# Designing an antibody against a Capnocytophaga fimbrial protein

The target is a fimbrial protein from Capnocytophaga: MTKGLLNRIRITNDTVFNFFEDTKGEGAAGISIYNDGQTTLIIDDGTNEEIAPGQYFFVENDIPIINTSFRIRFKKEVGKANNAIMSYIVPIKQAT

The starting antibody Fv, with heavy and light chains each numbered sequentially: VH: EVQLLESGGGLVQPGGSLRLSCAASGITFDDYDILYWVRQAPGKGLEWIGSIHGGVVINTYYADSAKGRFTISRDNSKNTLYLQMNSLRAEDTAVYYCARGSIFFSPYFALWGQGTLVTVSS VL: DIQMTQSPSSLSASVGDRVTITCQASESVSYNLLAWYQQKPGKAPKLLIYRAKNLESGVPSRFSGSGSGTDFTLTISSLQPEDFATYYCQQFNQKRDNEITFGGGTKVEIK

Co-folded model of the target and the binder:
């Protein structure tokens, strides 16, 4: 059983996440991003997946731990809010 | 104890209107909730009616059966979710549940109310 | 919109049996945004499984979810007396105005 510390971050501008540094080398799991704003969010990881307001991005498939970085961008529009919530878990190492 | 409690159900004639309320206790509705209305006709399965998202933008989503007739609203200061139902029909007879989920990780119905019965009959 | 076909519509089983319930979507369910609920007569549904395979807090470990894409399964490894209920799957469709669709339900009865 994996235990971990839940982290939640509000994002309001283009941001680069370095999970190796931000988790002190442990990495992140269960990464999700919810677009809580009025503009399109772009996951700038080479795919440029677009996430509309009210929709989610999840780290797909069987990637258990993310220990690298990726960039989030917004398609900025005058008068519209850029806003997203990222959630992730930092695993706690357990004796076996 | 964390609870959702629906009220406002009852008997109404076809063409009539009814307003349902869903009050929360033990928790406070906030910008990170997604609130839902789901109904269940007697002896039938579950049917999603609509959703209202919190946050910077308040988005509402409706099933086709509800569009144009039902309106979902919320008042976080009163910790209450509402369903305004207009132009009611016999097929709207059901138990109406409110439900709460969170935008964190996934949009699922983690907390449900007890339900309130709406009967549309002449 | 996505059609959800849940099978079987009912089944009879004994305490201790392994029970398998399936849910098939007419289109691929993005991010496996599929949930399973248990409902007992006169009660509101209770969340069991979210995002296809994740067990909700407080749900016994005899419940498990599996599948991806269009085909999803709820399994009860050893049926208990309190598990006689109706089970529903539910999908969330980001491509169609965040539409939510339930399966038709599976009634699990005492044999």
């Amino acid at each position: 059983m994996t235990k971990g510390l839940l982290n939640r971050i509000r994002i309001t501008n283009d941001t680069v996440f370095n999970f190796f540094e931000d988790t002190k080398g442990e990495g992140a799991a269960g990464i999700s991003i919810y677009n809580d704003g009025q503009t399109t969010l772009i996951i700038d990881d080479g795919t440029n997946e677009e996430i509309a307001p009210g929709q989610y991005f999840f780290v797909e498939n069987d990637i258990p731990i993310i220990n690298t970085s990726f960039r989030i961008r917004f398609k900025k529009e005058v008068g519209k809010a850029n806003n997203a919530i990222m959630s992730y878990i930092v695993p706690i190492k357990q004796a076996t | 104890e964390v609870q959702l409690l629906e009220s406002g159900g009852g008997l109404v004639q076809p063409g009539g209107s009814l307003r349902l309320s869903c009050a929360a206790s033990g928790i406070t509705f906030d910008d990170y909730d997604i609130l839902y209305w789901v109904r269940q006709a007697p002896g039938k399965g579950l049917e999603w009616i609509g959703s209202i998202h919190g946050g910077v933008v308040i988005n509402t989503y409706y099933a086709d059966s509800a569009k144009g007739r039902f309106t979902i609203s919320r008042d976080n200061s009163k910790n209450t979710l509402y369903l305004q139902m207009n132009s009611l029909r016999a097929e709207d007879t059901a138990v109406y549940y409110c439900a709460r989920g969170s935008i964190f990780f996934s949009p699922y119905f983690a907390l449900w109310g007890q339900g309130t019965l709406v009967t549309v009959s002449s | 919109d996505i059609q959800m076909t849940q099978s079987p519509s009912s089944l009879s089983a004994s305490v201790g049996d392994r029970v398998t319930i399936t849910c098939q979507a007419s289109e691929s369910v993005s991010y496996n945004l599929l949930a399973w609920y248990q409902q007992k007569p006169g009660k509101a549904p209770k969340l069991l499984i979210y995002r296809a395979k994740n067990l909700e807090s407080g749900v016994p470990s005899r419940f498990s979810g599996s599948g991806s894409g269009t085909d999803f399964t709820l399994t009860i490894s050893s049926l208990q007396p309190e598990d006689f209920a109706t089970y529903y799957c539910q999908q969330f469709n980001q491509k169609r105005d965040n539409e939510i669709t339930f399966g038709g339900g599976t009634k699990v009865e005492i044999k």

All structures and binding effects here are predicted by computer rather than measured in a laboratory.

## The CDR3 loops and their neighbors

Q: Heavy Phe104 in CDR-H3 rests against target Arg8 and Ile85, while light Gln94 in CDR-L3 hydrogen-bonds to target Gln55 and Tyr56. Does mutating heavy Phe104 to Leu and light Gln94 to Thr enhance binding?

A: Yes, predicted binding improves, and this candidate becomes the reference, the design to build on and beat. Heavy Leu104 meets target Ile89, and light Thr94 keeps the bond to the target Tyr56 backbone. The antibody also shifts, forming a salt bridge between heavy Asp30 and target Arg8 that may contribute.

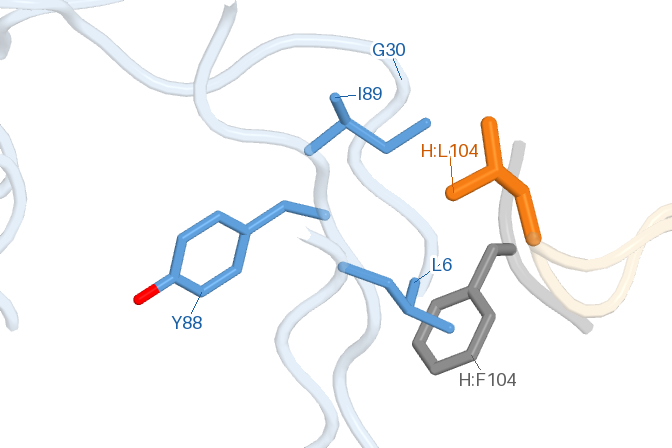
Heavy Phe104 to Leu near target Leu6, Tyr88 and Ile89, with the old binder overlaid on the new pose, the old side chain gray, the new orange and target residues blue. The close-ups each come from a single predicted structure, whose polar contacts are dashed; only those that persist from model to model count as bonds in the text.

Q: Heavy Val57 in CDR-H2 contacts target Gln38, and light Thr94 holds target Tyr56. True or false: heavy Val57 to Ser with light Thr94 to Gln would cost some binding.

A: True, predicted binding drops. Heavy Ser57 meets target Gly37 and light Gln94 regains target Gln55, but losing the salt bridge to target Arg8 and the packing against target Ile89 may outweigh this.

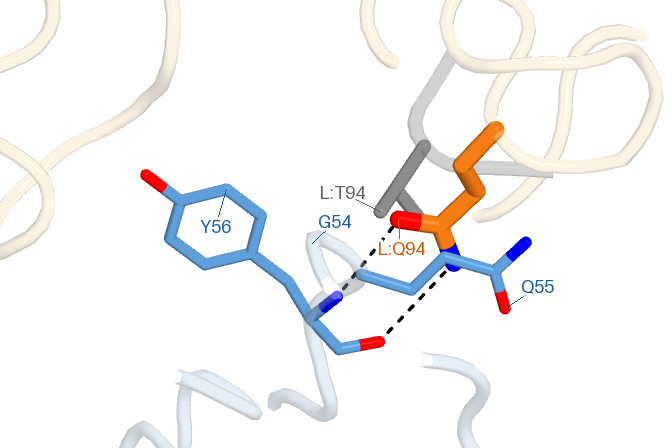
Light Thr94 to Gln beside target Gly54, Gln55 and Tyr56.

Q: Heavy Ile103 grazes target Leu6, and light Arg51 in CDR-L2 forms a salt bridge with target Asp62. True or false: heavy Ile103 to Leu with light Arg51 to Lys would outperform the reference.

A: True, it is predicted to, and becomes the reference. Heavy Leu103 has no stable contact, while light Lys51 keeps the bridge and adds a hydrogen bond to the target Val59 backbone. That bond may help, though either mutation could be responsible.

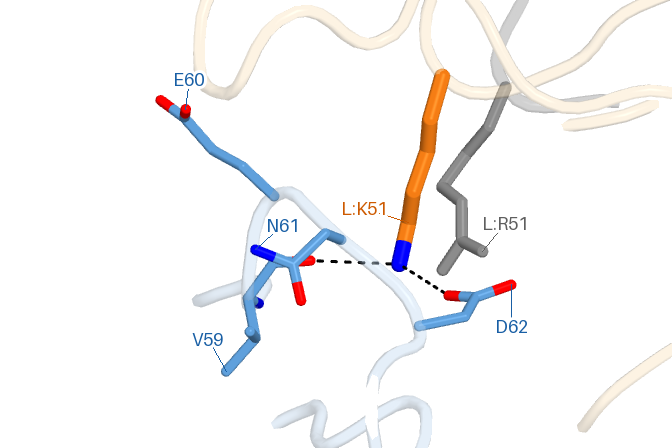
Light Arg51 to Lys beside target Val59 and Asp62.

Q: Heavy Leu103 lacks a steady partner, and light Thr94 holds target Tyr56. Heavy Leu103 to Ile with light Thr94 to Gln: keep or toss?

A: Toss; predicted binding worsens sharply. Both restored residues only skim the target, and other light-chain contacts with target Gln55, Tyr56 and Phe57 disappear. Compact threonine may seat the loop better against this strand.

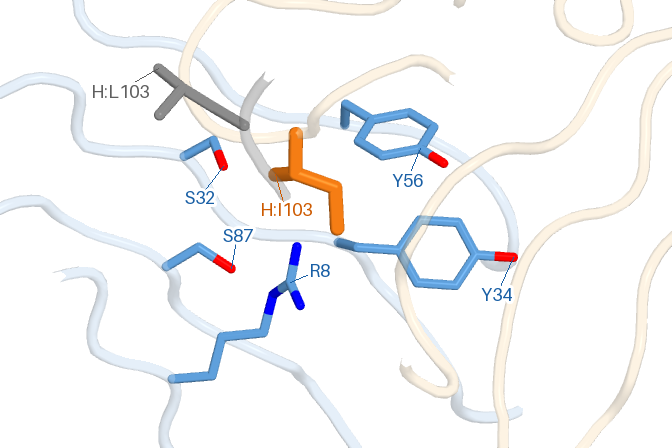
Heavy Leu103 to Ile near target Arg8, Ser32, Tyr34 and Tyr56, with the old binder overlaid on the new pose.

## Charged and aromatic patches on the target's strands

Q: Heavy Asn59 in CDR-H2 hydrogen-bonds to target Tyr34. Light Lys95 pairs with target Glu49 and bonds to target Glu50 and Gln55. True or false: heavy Asn59 to Met with light Lys95 to His strengthens binding.

A: False; computed binding weakens. Both replacements lose those bonds, probably because methionine lacks the amide and histidine is shorter than lysine and mostly uncharged.

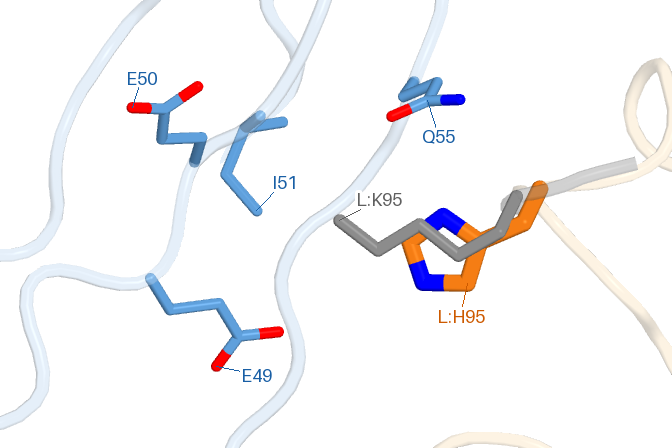
Light Lys95 to His beside target Glu49, Glu50 and Gln55.

Q: Heavy Tyr32 in CDR-H1 lies against target Arg8 and Ile85 and bonds to target Arg10. Heavy Val57 now brushes target Tyr34 and Asp36. Does heavy Tyr32 to Asp with heavy Val57 to Asp undermine the reference?

A: Yes, predicted binding suffers badly. Heavy Asp32 forms a salt bridge with target Arg8 and heavy Asp57 bonds to target Gln38, but these apparently cannot replace tyrosine's reach to target Ile85 and Arg10.

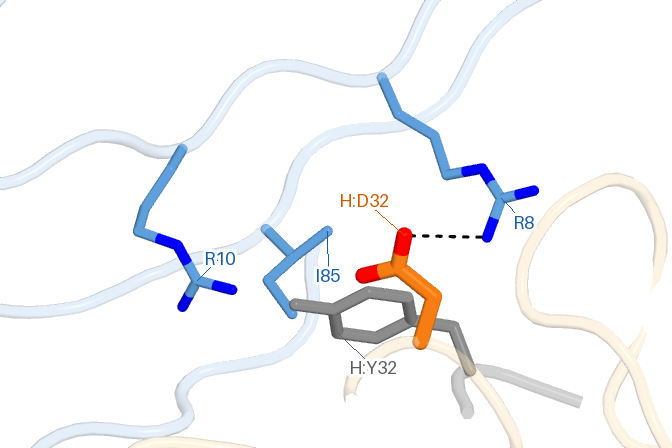
Heavy Tyr32 to Asp beside target Arg8, Arg10 and Ile85.

Q: Heavy Ile34 sits against target Tyr56, and heavy Asn59 bonds to target Tyr34. Does heavy Ile34 to Phe with heavy Asn59 to Ile enhance binding?

A: No, modelled binding falls. Heavy Phe34 reaches both tyrosines, but heavy Ile59 loses the hydrogen bond. Despite new bonds elsewhere, the bridge to target Arg8 and a contact with target Phe58 vanish, perhaps because the larger ring displaces nearby loops.

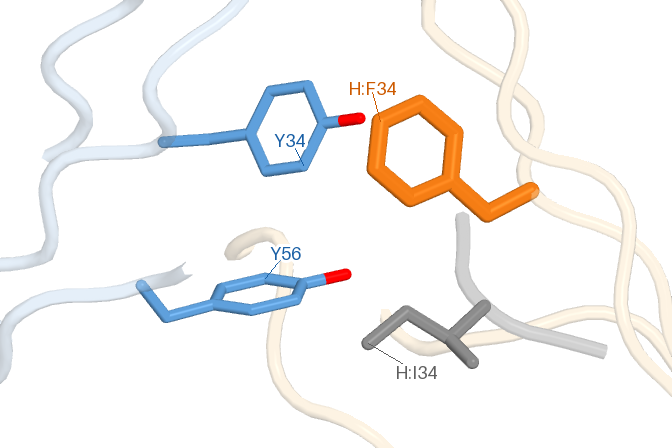
Heavy Ile34 to Phe beside target Tyr34 and Tyr56.

Q: Heavy Tyr32 touches target Arg8, Arg10 and Ile85, while heavy Leu103 has no lasting contact. True or false: heavy Tyr32 to Arg with heavy Leu103 to Met would cost some binding.

A: True, a loss is predicted. Heavy Met103 settles against target Tyr34, Tyr56 and Ile85, but heavy Arg32 puts positive charge beside target Arg8, and repulsion may outweigh the added packing.

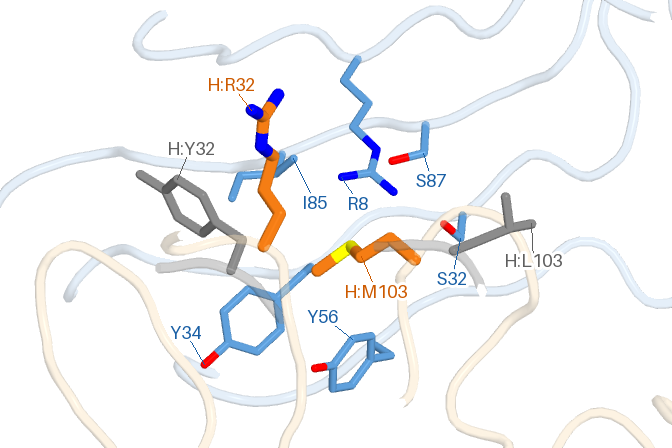
Heavy Leu103 to Met and Tyr32 to Arg near target Arg8, Tyr34, Tyr56 and Ile85, with the old binder overlaid on the new pose.

## The light-chain side

Q: Light Tyr50 in the framework grazes target Asp62. Light Asn98 in CDR-L3 bonds to the target Gly54 backbone and leans on target Tyr56. True or false: light Tyr50 to His with light Asn98 to Leu would outperform the reference.

A: False, it is predicted to underperform by far. The modelled complex is too uncertain to show contacts, although leucine's side chain cannot make asparagine's hydrogen bond.

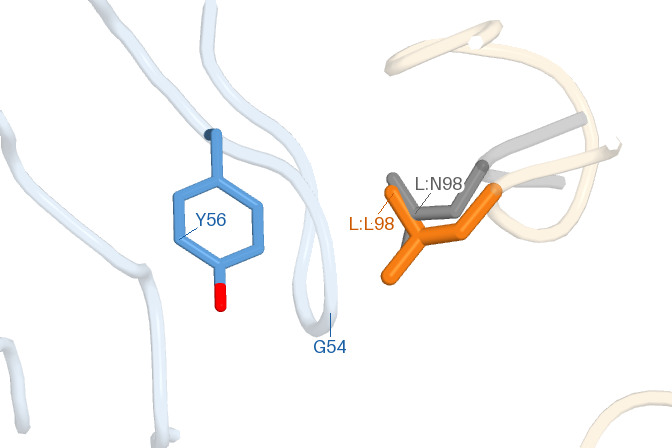
Light Asn98 to Leu with target Gly54 and Tyr56.

Q: Heavy Val57 brushes target Tyr34 and Asp36, and light Lys95 engages target Glu49, Glu50 and Gln55. Heavy Val57 to Lys with light Lys95 to Tyr: keep or toss?

A: Toss; computed binding is much worse. Heavy Lys57 makes only faint contact, and light Tyr95 offers just a hydrogen bond to target Glu49. As with histidine, the lost salt bridge is a likely contributor.

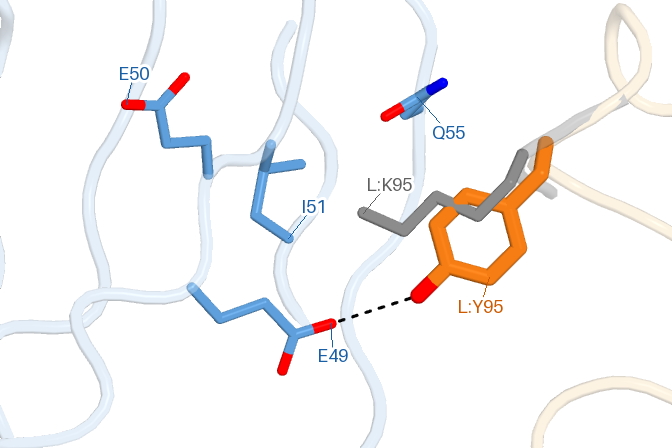
Light Lys95 to Tyr beside target Glu49, Glu50 and Gln55.

Q: Light Asn32 in CDR-L1 skims target Glu60, and light Asn98 holds target Gly54 and Tyr56. True or false: light Asn32 to Gly with light Asn98 to Leu strengthens binding.

A: False; predicted binding is far weaker, again without a reliable structure. Both candidates carrying light Leu98 fare this way, which suggests the asparagine matters, though neither isolates it.

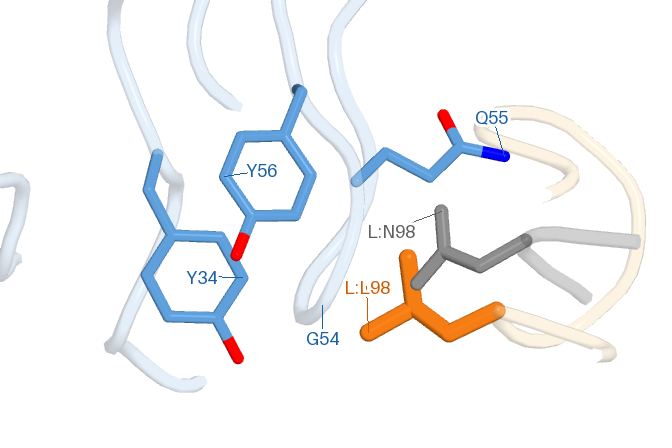
Light Asn98 to Leu with target Tyr34, Gly54, Gln55 and Tyr56.

## CDR-H1 and CDR-H2

Q: Heavy Asn59 bonds to target Tyr34, and light Asn32 skims target Glu60. Does heavy Asn59 to Arg with light Asn32 to Ser undermine the reference?

A: No, predicted binding improves, and this candidate becomes the reference. Light Ser32 remains peripheral. Heavy Arg59 bonds to the target Gly37 backbone and lies along target Pro53 and Gly54, while heavy Tyr32 trades target Arg8 for target Tyr34 and Asp36. Arginine may suit this spot by combining reach with hydrogen-bond donors, which the methionine and isoleucine side chains lack.

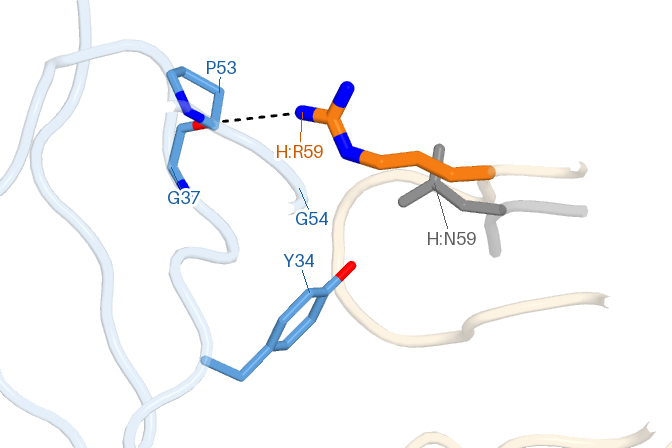
Heavy Asn59 to Arg beside target Tyr34, Gly37, Pro53 and Gly54.

Q: Heavy Tyr32 now bonds to target Arg10 and Asp36 and rests on target Tyr34 and Ile85. Light Ser32 grazes target Glu60. Does heavy Tyr32 to Glu with light Ser32 to Gln enhance binding?

A: No, it reduces predicted binding. Light Gln32 finds no steady partner. Heavy Glu32 forms salt bridges with target Arg8 and Arg10 but gives up target Tyr34 and Asp36, apparently a poor exchange.

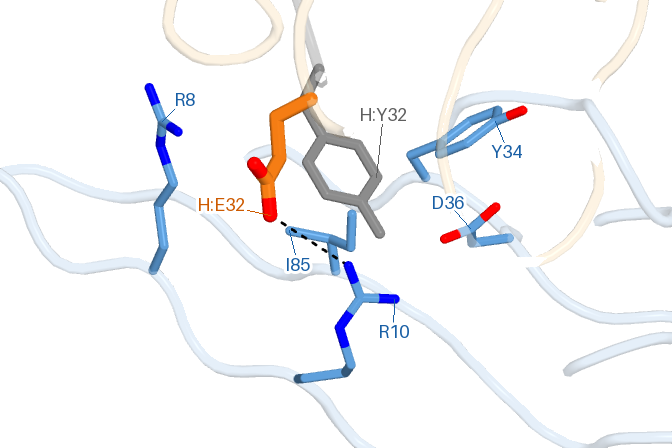
Heavy Tyr32 to Glu beside target Arg8, Arg10, Tyr34 and Asp36.

Q: Heavy Tyr32 has those same partners in the reference, and light Asp97 has no stable contact. True or false: heavy Tyr32 to Glu with light Asp97 to Asn would cost some binding.

A: True, modelled binding declines. Light Asn97 stays unengaged, and heavy Glu32 pairs with target Arg8. Heavy Phe105 loses target Ser32 and Ser87, suggesting that the disturbance spreads into CDR-H3.

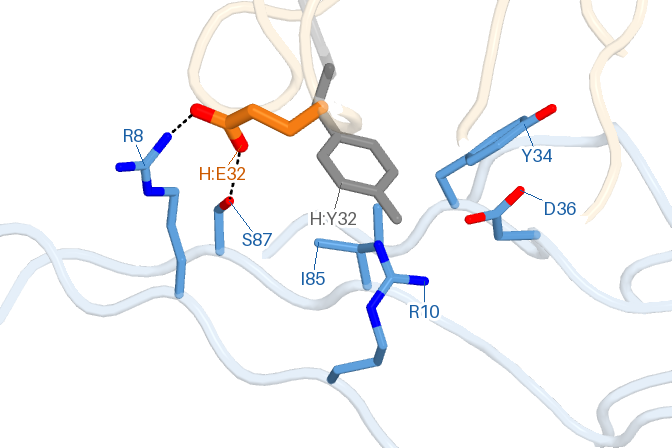
Heavy Tyr32 to Glu beside target Arg8, Ile85 and Ser87.

Q: Heavy Tyr32 spans target Arg10, Tyr34, Asp36 and Ile85, and light Lys51 bonds to the target Val59 backbone. True or false: heavy Tyr32 to Glu with light Lys51 to Arg would outperform the reference.

A: False, it is expected to underperform. Light Arg51 preserves the bond, but heavy Phe105 again loses packing, making the missing tyrosine the likelier cause.

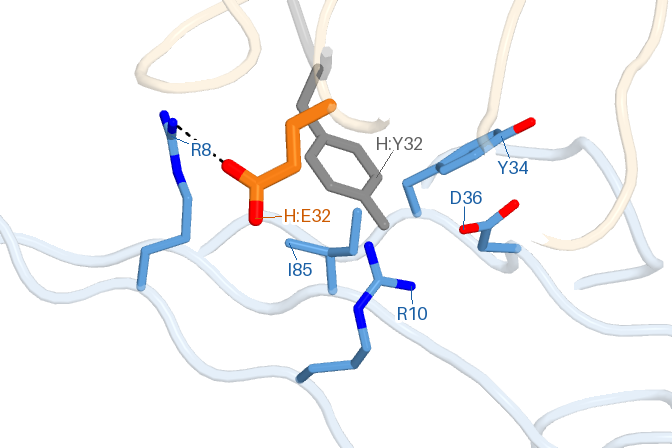
Heavy Tyr32 to Glu beside target Arg8, Tyr34, Asp36 and Ile85.

Q: Heavy Gly54 lightly touches target Tyr34 and Asp36, both partners of heavy Tyr32. Heavy Tyr32 to Glu with heavy Gly54 to Ser: keep or toss?

A: Toss; predicted binding worsens. Heavy Ser54 only brushes target Tyr34. Heavy Glu32 pairs with target Arg8 and Arg10, but heavy Asp30 loses its own bridge and heavy Val57 its backbone bond to target Asp36. Charge again seems a poor substitute for the ring.

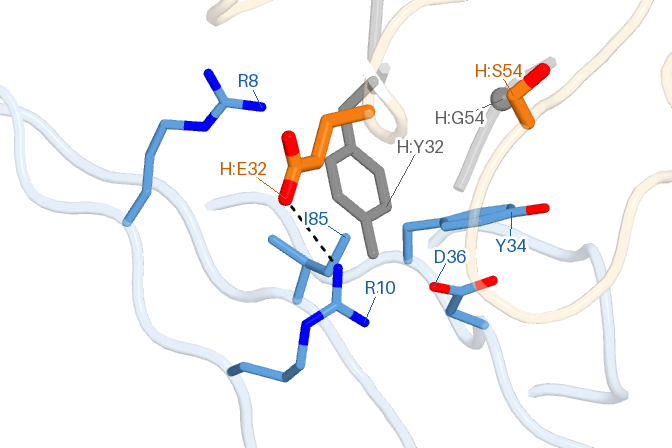
Heavy Tyr32 to Glu and Gly54 to Ser beside target Arg8, Arg10, Tyr34 and Asp36.

## The whole interface

The best design carries heavy Asn59 to Arg, Ile103 to Leu and Phe104 to Leu, with light Asn32 to Ser, Arg51 to Lys and Gln94 to Thr. It is predicted to bind far better than the start, with moderate confidence in the modelled interface.

Its sequence: VH: EVQLLESGGGLVQPGGSLRLSCAASGITFDDYDILYWVRQAPGKGLEWIGSIHGGVVIRTYYADSAKGRFTISRDNSKNTLYLQMNSLRAEDTAVYYCARGSLLFSPYFALWGQGTLVTVSS VL: DIQMTQSPSSLSASVGDRVTITCQASESVSYSLLAWYQQKPGKAPKLLIYKAKNLESGVPSRFSGSGSGTDFTLTISSLQPEDFATYYCQQFNTKRDNEITFGGGTKVEIK

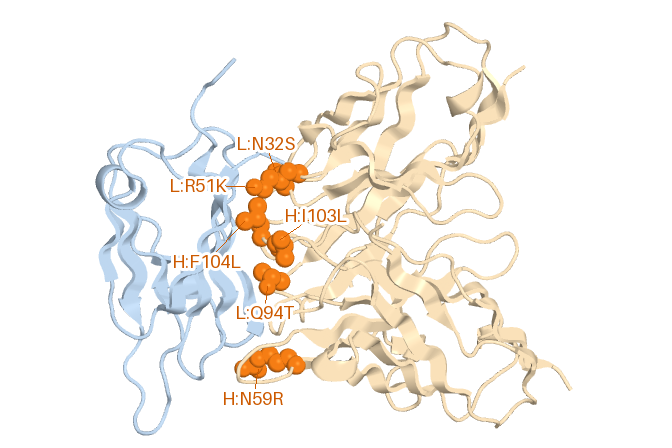
The final complex, with the target pale blue, the binder pale orange and side chains that differ from the start as orange spheres.

Because mutations come in pairs, single-position preferences are inferences. On the heavy chain, the predictions favor a hydrogen-bonding aromatic ring at 32, a long hydrogen-bond donor at 59, and leucines at 103 and 104, which end up against target Leu6 and Ile89 respectively. Heavy Asp30 pairs with target Arg8, while heavy Ile34, Phe105 and Pro107 and light Tyr31 together cover target Tyr34, Tyr56 and Phe58.

On the light chain, they favor compact Thr94 and polar Asn98 bonding to the target backbone, positive Lys95 facing target Glu49, and, less clearly, lysine at 51. They argue against a charged residue at heavy 32, even one that gains salt bridges, and against extra bulk at heavy 34, hydrophobic replacements at heavy 59 or light 98, and a ring in place of light Lys95.